Engineer: How does a nanobody grip a site that mixes exposed strand backbone, greasy side chains and positive charges? The target is a type VI secretion protein from Alcaligenaceae.

Target sequence: MGACLLGALLLGACASTASRLAVPYAISFTADAKVNPDANGRPSPIQITIYELKSASTFKARDYFALQSNPQAALGAELLNTDQIILQPGETQTIKHAGSVDATALGIVASYRDLEDSQWRMTVPLPEAKNTNIYKFWQFSPNEQTVRISVNQAGLAVDGWDRPWWPF

Starting nanobody, numbered sequentially rather than by an antibody scheme: EVQLVESGGGLVQPGGSLRLSCAASGRTFSIDYMGWFRQAPGQEREFVALINWNSGSTDYSDSAKGRFTISRDNAKNTVYLQMNSLKPEDTGVYFCAAIEFYDGFTEYWGQGTQVTVSS

Structure prediction before any mutation:
């Protein structure tokens, strides 16, 4: 009665050791106190959407409305996970994820009222087996990494990386 | 596109100092980091120092800490590396790098400037 369960566990363990391990990550978003002004110049809340991706190529090719209206149709097989938060002006929120074995990048979209004049999209590479000078630096340890992102009136920007294994 | 031009390399005796400069030009409005990497003959390019363009936070390799200082002049789109107490093992080509996350992750590299530390 127990032999089938033991065989399945052994096969699962062997498969997992032959592939890349999922890498946990954290993203901290801080909204500027004057973020996302309305027509009267008053700050307003802003939605942040985080797409966990096999590859950023399709994400980079899609416009804002395609991504927001039906991300599954827009991104197809590249989309592994979607997360959303709403930031009040001046607020900080942190999202933590266990990661996905196939994930190589995050696509980040901020829903600015003024899309034309804002940097509403960015791509953040995740740790993977890439042997470039910059990628070796960013992806040297598969352990936790925390990226600090500011959400300002002009757009998204990276303020720093709080990872214990490297100097940034 | 972003263009990076390094200057300030040269020949110096052990214990000496050099100041490297890297001027960024082109579409520089979305740069998130600038920094310095170096490559000795037969070696892989290695990290030296990095500055976050938005926050001003700095980070250094273990070999650079206490001897090298990275700084910036945002008005000139220029990053500097002050190198003090230079050692023969600091010899190599020093490359300026810039990193942006806007739209997509992109890295830009200068052509490098030679630093030689010899007795």
């Amino acid at each position: 009665m127990g032999a089938c369960l033991l065989g399945a566990l052994l096969l699962g363990a062997c498969a997992s050791t032959a592939s890349r391990l999922a890498v946990p990550y954290a993203i901290s978003f801080t909204a500027d106190a004057k973020v996302n002004p309305d027509a009267n110049g008053r700050p307003s809340p802003i939605q942040i959407t985080i797409y966990e991706l096999k590859s950023a190529s399709t994400f980079k090719a899609r416009d804002y409305f395609a991504l927001q209206s039906n991300p599954q149709a827009a991104l197809g097989a590249e989309l592994l996970n979607t997360d959303q938060i709403i930031l009040q002006p001046g607020e900080t929120q942190t999202i933590k994820h266990a990661g996905s074995v196939d994930a190589t990048a995050l696509g980040i979209v901020a829903s600015y009222r003024d899309l034309e004049d804002s940097q509403w999209r960015m791509t953040v590479p995740l740790p993977e087996a890439k042997n470039t000078n910059i990628y070796k630096f960013w992806q040297f340890s598969p352990n936790e990494q925390t990226v600090r992102i500011s959400v300002n009136q002009a757009g998204l920007a990276v303020d720093g990386w709080d990872r214990p294994w490297w100097p940034f | 596109e972003v263009q990076l031009v390094e200057s300030g390399g040269g020949l110096v005796q052990p214990g000496g100092s050099l100041r490297l400069s890297c001027a960024a030009s082109g579409r520089t409005f979305s740069i998130d980091y600038m920094g310095w990497f170096r490559q000795a003959p037969g070696q892989e390019r290695e990290f030296v120092a990095l500055i976050n363009w938005n926050s001003g936070s700095t980070d250094y390799s273990d070999s650079a800490k206490g001897r090298f200082t990275i700084s910036r002049d945002n008005a000139k789109n220029t990053v500097y590396l002050q190198m003090n107490s230079l050692k023969p093992e600091d010899t190599g080509v020093y490359f300026c790098a810039a990193i942006e996350f806007y739209d997509g992750f992109t890295e830009y590299w200068g052509q490098g400037t030679q630093v030689t530390v010899s007795s």

Analyst: Every structure and binding effect here comes from computation, not experiment.

Engineer: The binder's Asp32 in CDR1 and Asn54 in CDR2 both hydrogen-bond to the target's Val158 backbone. How does Asp32Trp/Asn54Ser affect the bound state?

Analyst: It is predicted to be greatly destabilised, with no reliable pose. Bulky tryptophan or short serine may disrupt those bonds, but their effects can't be separated.

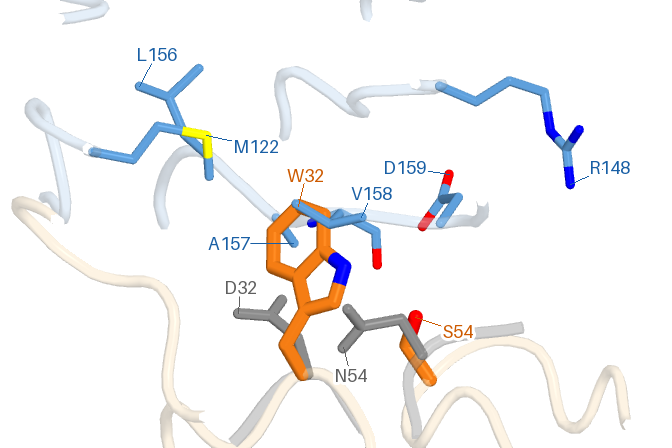
Asp32Trp/Asn54Ser overlaid on the earlier pose near Val158 and Asp159, with old side chains gray, new ones orange and target residues blue. The close-ups each come from a single predicted structure, whose polar contacts are dashed; the text follows the consensus of the predictions, so the two can differ.

Engineer: Leu50 in CDR2 has no steady contact, and Gly104 in CDR3 grazes the target's Lys60 and Thr123. How would Leu50Met/Gly104Asp change engagement?

Analyst: It strengthens predicted engagement greatly, and both replacements carry forward. Asp104 forms a salt bridge with the target's Lys60, while Met50 has no steady partner. The binder's Tyr33 and Phe105 gain packing against the target's Trp161, and Phe105 against Thr123 too. Charge pairing plausibly helps, though neither replacement is isolated.

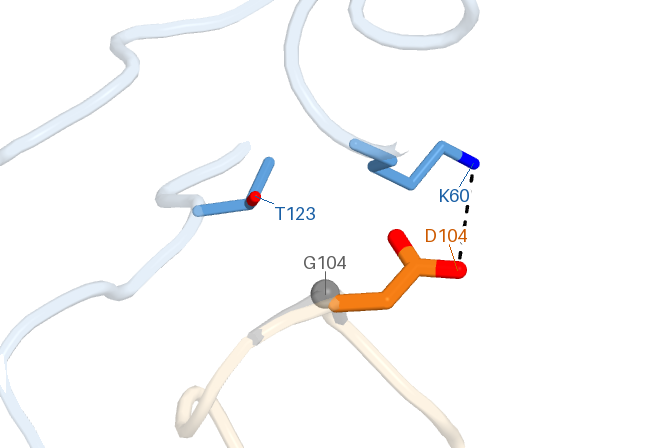
Gly104Asp beside the target's Lys60 and Thr123.

Engineer: Phe101 in CDR3 nestles among the target's Met122, Val124, Pro125, Val158 and Trp161. Does Phe101Val/Asp104Thr, which also alters the Lys60 partner, beat the best design so far on affinity?

Analyst: No, predicted affinity is far poorer, and no convincing pose emerges. Valine may underfill the hydrophobic patch, and threonine cannot form a salt bridge.

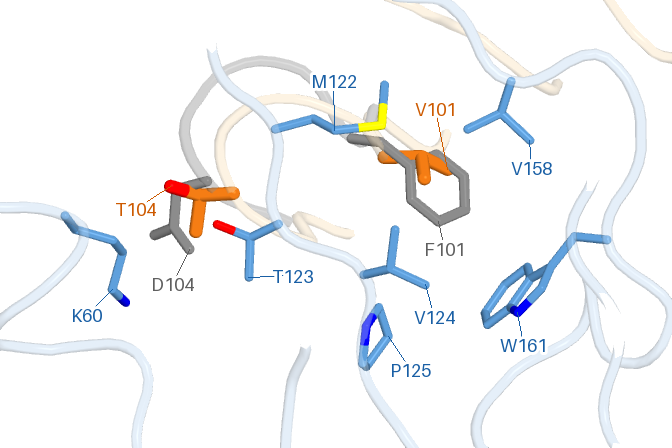
Phe101Val/Asp104Thr overlaid on the earlier pose near the target's Lys60, Val124 and Trp161.

Engineer: Ser30 in CDR1 brushes the target's Gln119. Any binding benefit from Ser30Ile/Asp32Tyr, which also changes a Val158 partner?

Analyst: None. It's a large predicted liability, leaving the placement uncertain. An aromatic ring may not fit where aspartate meets the backbone, although isoleucine could contribute.

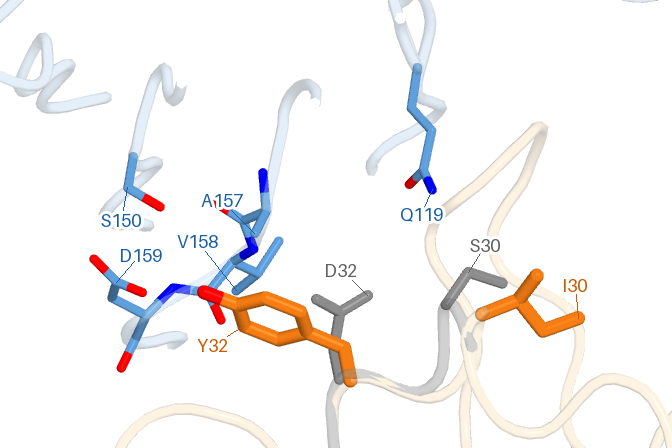
Ser30Ile/Asp32Tyr overlaid on the earlier pose near the target's Gln119 and Val158.

Engineer: Could Phe101Trp alone, in that hydrophobic patch, weaken the interaction?

Analyst: Yes, severely in the prediction, which finds no dependable pose. Tryptophan is aromatic too, so its larger ring probably exceeds the space available.

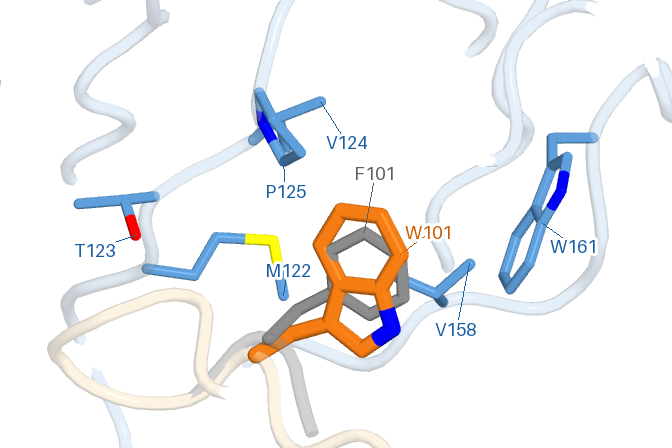
Phe101Trp among the target's Met122, Val124, Val158 and Trp161.

Engineer: In CDR3, Ile99 rests against the target's Trp161 and Tyr102 against Gln119. What does Ile99Asp/Tyr102Gly do to the bound state?

Analyst: The modelled complex is greatly destabilised and its pose unresolved. Aspartate puts charge against an aromatic face, while glycine removes packing and may loosen the loop. Either could be responsible.

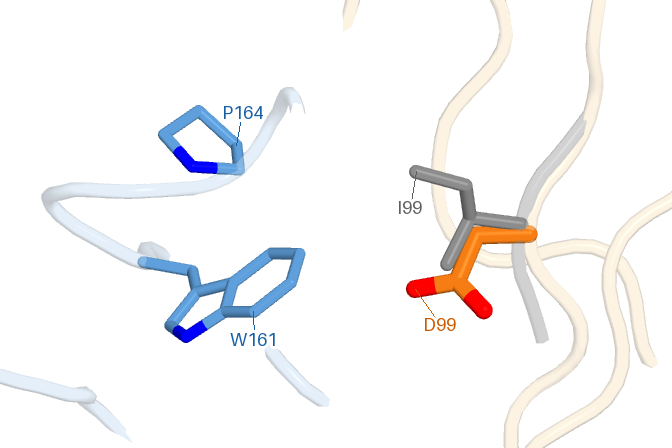
Ile99Asp overlaid on the earlier pose near the target's Trp161 and Pro164.

Engineer: Tyr33 in CDR1 lies against the target's Trp161 and hydrogen-bonds to its backbone. How would Asp32Tyr/Tyr33Phe, again changing the Val158 partner, alter engagement?

Analyst: Predicted engagement weakens sharply, with no trustworthy pose. Phenylalanine lacks the hydroxyl that presumably makes that bond, but Asp32Tyr also featured in an earlier loss, so the cause is ambiguous.

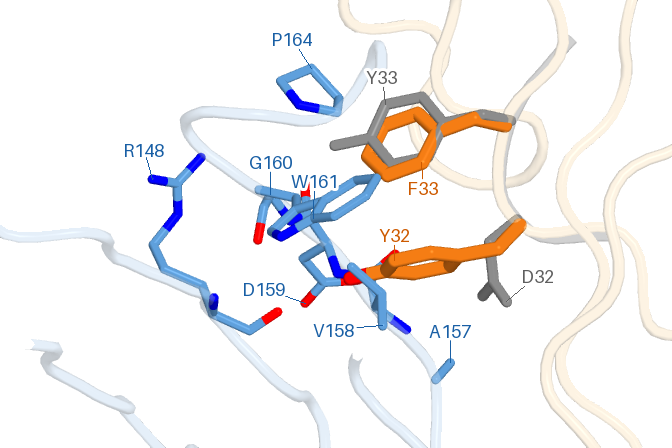
Asp32Tyr/Tyr33Phe overlaid on the earlier pose near the target's Val158 and Trp161.

Engineer: Phe105 in CDR3 covers the target's Thr123, Pro125 and Trp161. Does Phe105Arg improve affinity?

Analyst: No, computed affinity is far poorer, and the binder finds no settled position. A flexible, charged chain probably suits this largely nonpolar surface less than a flat ring does.

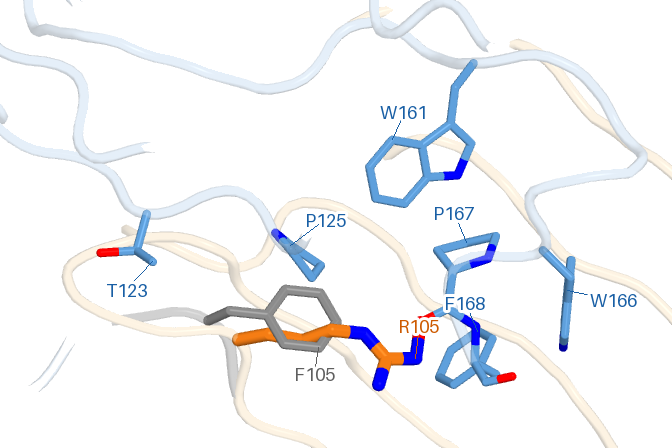
Phe105Arg near the target's Thr123, Pro125 and Trp161.

Engineer: Glu107 in CDR3 only skims the target's Pro167. Any benefit from Glu107Val?

Analyst: Yes, a predicted benefit, and this candidate becomes the best design so far. Val107 packs against the target's Phe168. The binder's Phe105 now reaches Pro167, and the backbone of its framework Tyr60 hydrogen-bonds to the target's Arg163. Valine likely suits this hydrophobic loop better than a carboxylate, which is costly to strip of water.

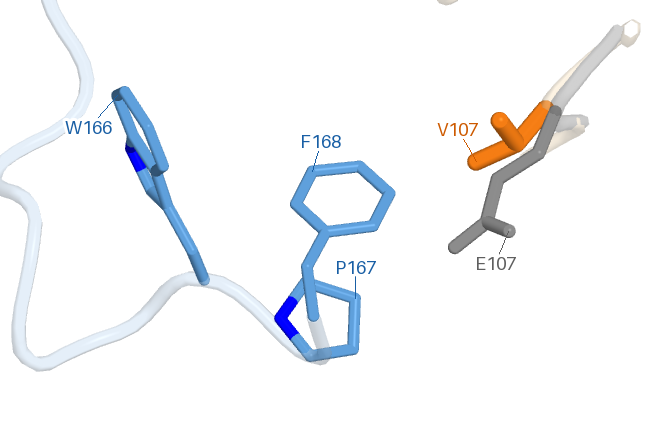
Glu107Val beside the target's Trp166, Pro167 and Phe168.

Engineer: Phe29 in CDR1 leans on the target's Gln119. Could Phe29Asn weaken the interaction?

Analyst: Unlikely; it is predicted to stay similar, so Phe29 remains. Asn29 hardly reaches Gln119, but the binder's Ser30 gains a hydrogen bond to it, perhaps offsetting the lost packing.

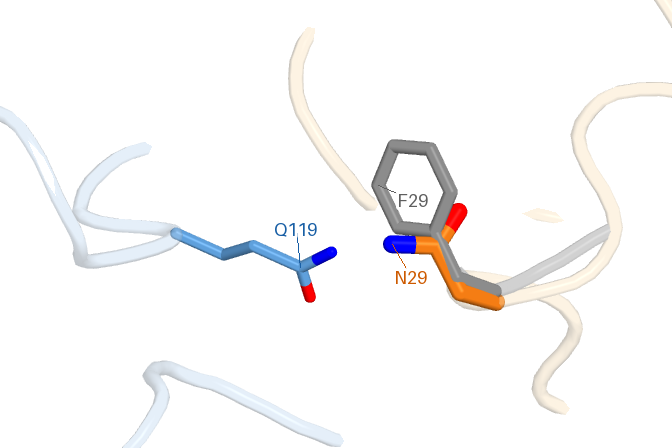
Phe29Asn beside the target's Gln119.

Engineer: Tyr102 also contacts that glutamine. How does Tyr102Arg affect the bound state?

Analyst: It is destabilised in the prediction. Arg102 still lies against Gln119, and the binder's Tyr33 gains contact with the target's Val158, so the contacts don't explain the loss.

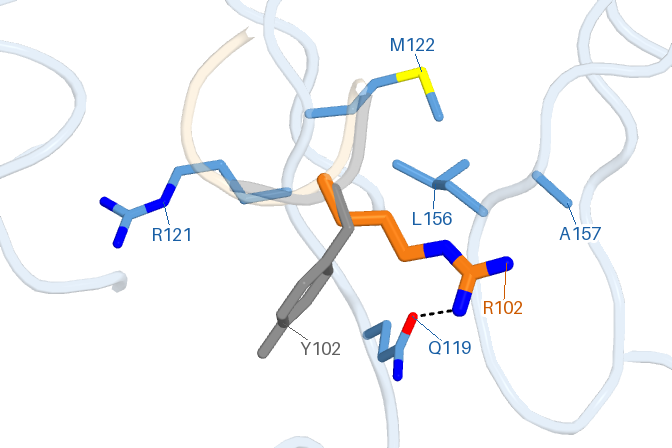
Tyr102Arg near the target's Gln119, Arg121 and Met122.

Engineer: How would Asn54Asp, at the hydrogen bond to the target's Val158 backbone, change engagement?

Analyst: It weakens modelled engagement greatly, leaving no credible pose. Asparagine probably donates a hydrogen bond that similarly sized aspartate cannot, and the target's Asp159 may repel the new charge.

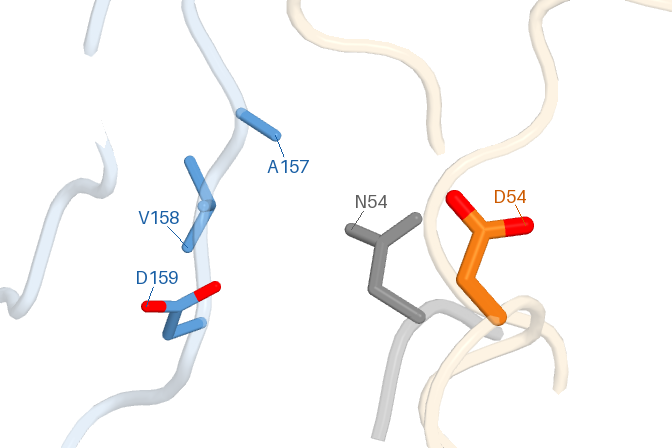
Asn54Asp near the target's Val158 and Asp159.

Engineer: Phe101 and Phe105 both touch the target's Trp161 and its hydrophobic neighbours. Does Phe101Val/Phe105Leu give better affinity?

Analyst: No, expected affinity is far poorer, without a well-defined pose. Both replacements stay nonpolar, suggesting that size or ring shape matters at one position or both.

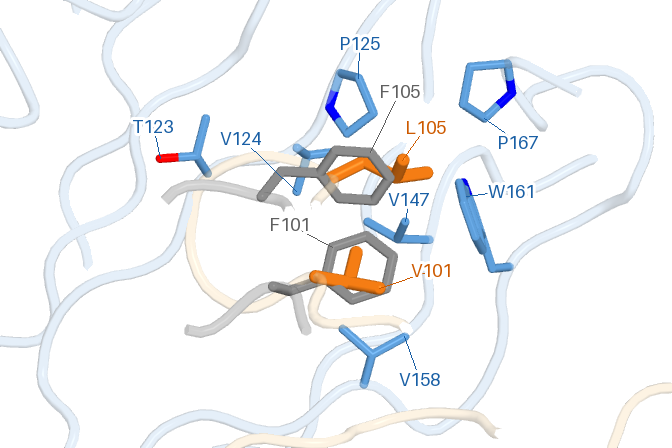
Phe101Val/Phe105Leu overlaid on the earlier pose near the target's Val124, Pro125 and Trp161.

Engineer: Returning to the tyrosine against the target's Gln119, is there any benefit from Tyr102Ser?

Analyst: None. It's a major predicted liability, and the pose becomes uncertain. Arginine kept the contact and cost less, so side-chain bulk may support this part of the loop, with tyrosine fitting best.

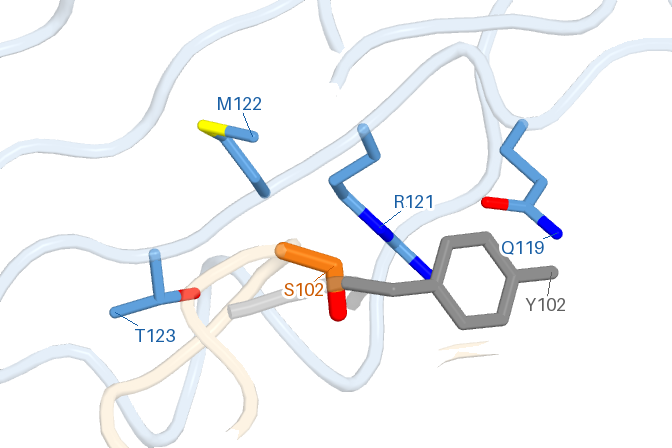
Tyr102Ser overlaid on the earlier pose near the target's Gln119 and Arg121.

Engineer: Asp59 in CDR2 forms a salt bridge with the target's Arg163. Could Asp59His weaken the interaction?

Analyst: Yes, it is predicted to weaken greatly. His59 merely grazes the target's Trp161. The binder's Phe47 and Tyr60 lose their Arg163 contacts and Tyr33 its Trp161 packing, although Ser55 gains a bond to the target's Asp159 backbone. The salt bridge probably holds the arginine in place for its other partners.

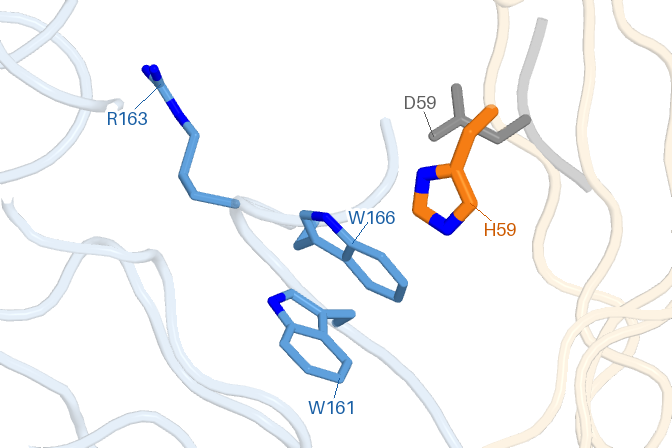
Asp59His near the target's Trp161, Arg163 and Trp166.

Engineer: Asp104 pairs with the target's Lys60, and Phe105 spans Thr123, Pro125, Trp161 and Pro167. What does Asp104Asn/Phe105Gly do to the bound state?

Analyst: The computed complex is greatly destabilised, with no reliable arrangement. Losing the charge, the ring or both could explain it.

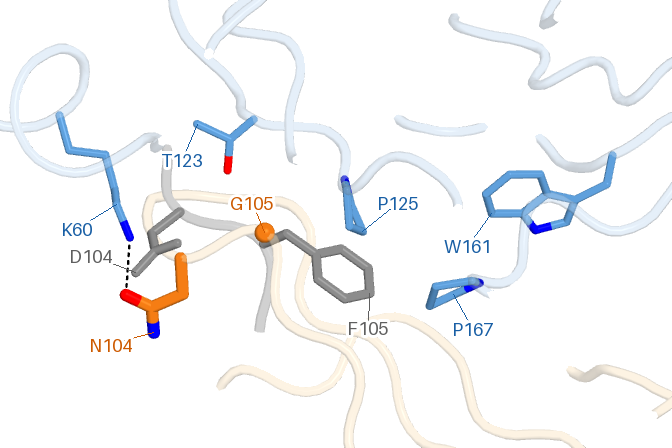
Asp104Asn/Phe105Gly near the target's Lys60, Pro125 and Trp161.

Engineer: How would Phe101Trp/Asp104Leu, altering the hydrophobic patch contact and the Lys60 salt bridge, change engagement?

Analyst: Predicted engagement weakens drastically, and no clear pose forms. Phe101Trp alone already did that, so this says little about leucine.

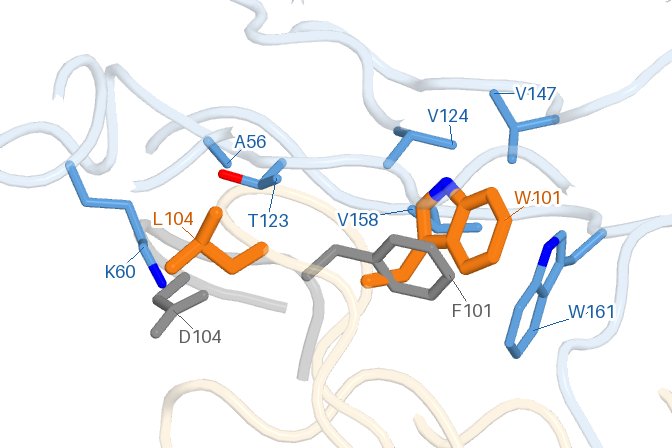
Phe101Trp/Asp104Leu overlaid on the earlier pose near the target's Lys60, Val124 and Trp161.

Engineer: Does Asp104Glu, at that same salt bridge, give better affinity than the best design so far?

Analyst: No, predicted affinity is about equal, so aspartate stays. Glu104 keeps both the packing and the salt bridge with the target's Lys60, whose flexible chain probably accommodates the extra length.

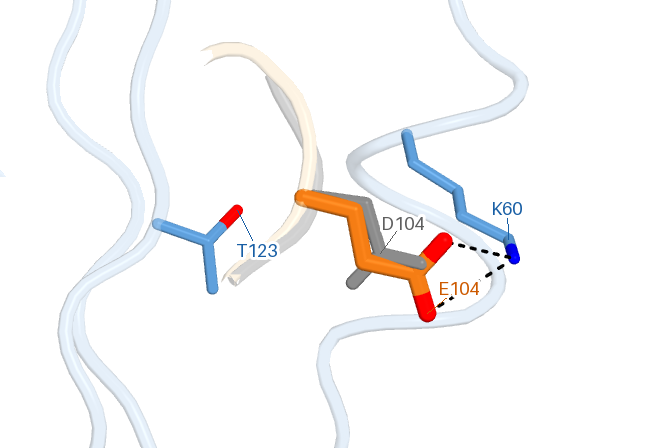
Asp104Glu beside the target's Lys60 and Thr123.

Engineer: Which design comes out best overall?

Analyst: The one carrying Leu50Met/Gly104Asp/Glu107Val. It has a confidently modelled interface, where Met50 now packs against the target's Trp166 and Phe168, and is predicted to bind far better than the start.

Final sequence: EVQLVESGGGLVQPGGSLRLSCAASGRTFSIDYMGWFRQAPGQEREFVAMINWNSGSTDYSDSAKGRFTISRDNAKNTVYLQMNSLKPEDTGVYFCAAIEFYDDFTVYWGQGTQVTVSS

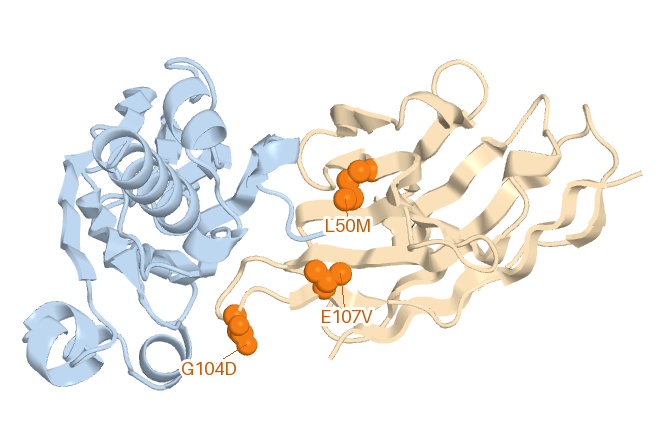
The final complex, with the target pale blue, the binder pale orange and side chains that differ from the start as orange spheres.

Engineer: What does this target want from a binder?

Analyst: The predictions favor phenylalanines at binder positions 101 and 105 on the hydrophobic surface around the target's Trp161, tyrosine at 102, and nonpolar valine at 107 against Phe168. They favor acids facing the target's positive charges: Asp59 for Arg163, and aspartate or glutamate at 104 for Lys60. The binder's Asp103, never varied, pairs with Arg121, while CDR3 backbone bonds to that strand.

They also favor keeping the binder's Asp32, Tyr33 and Asn54 against the target's backbone, and Ile99 against Trp161, though of these only Asn54 is changed alone. Position 29 tolerates asparagine. Avoid tryptophan at 101, arginine or serine at 102, arginine at 105, aspartate at 54, histidine at 59 and, less certainly, aromatic bulk at 32.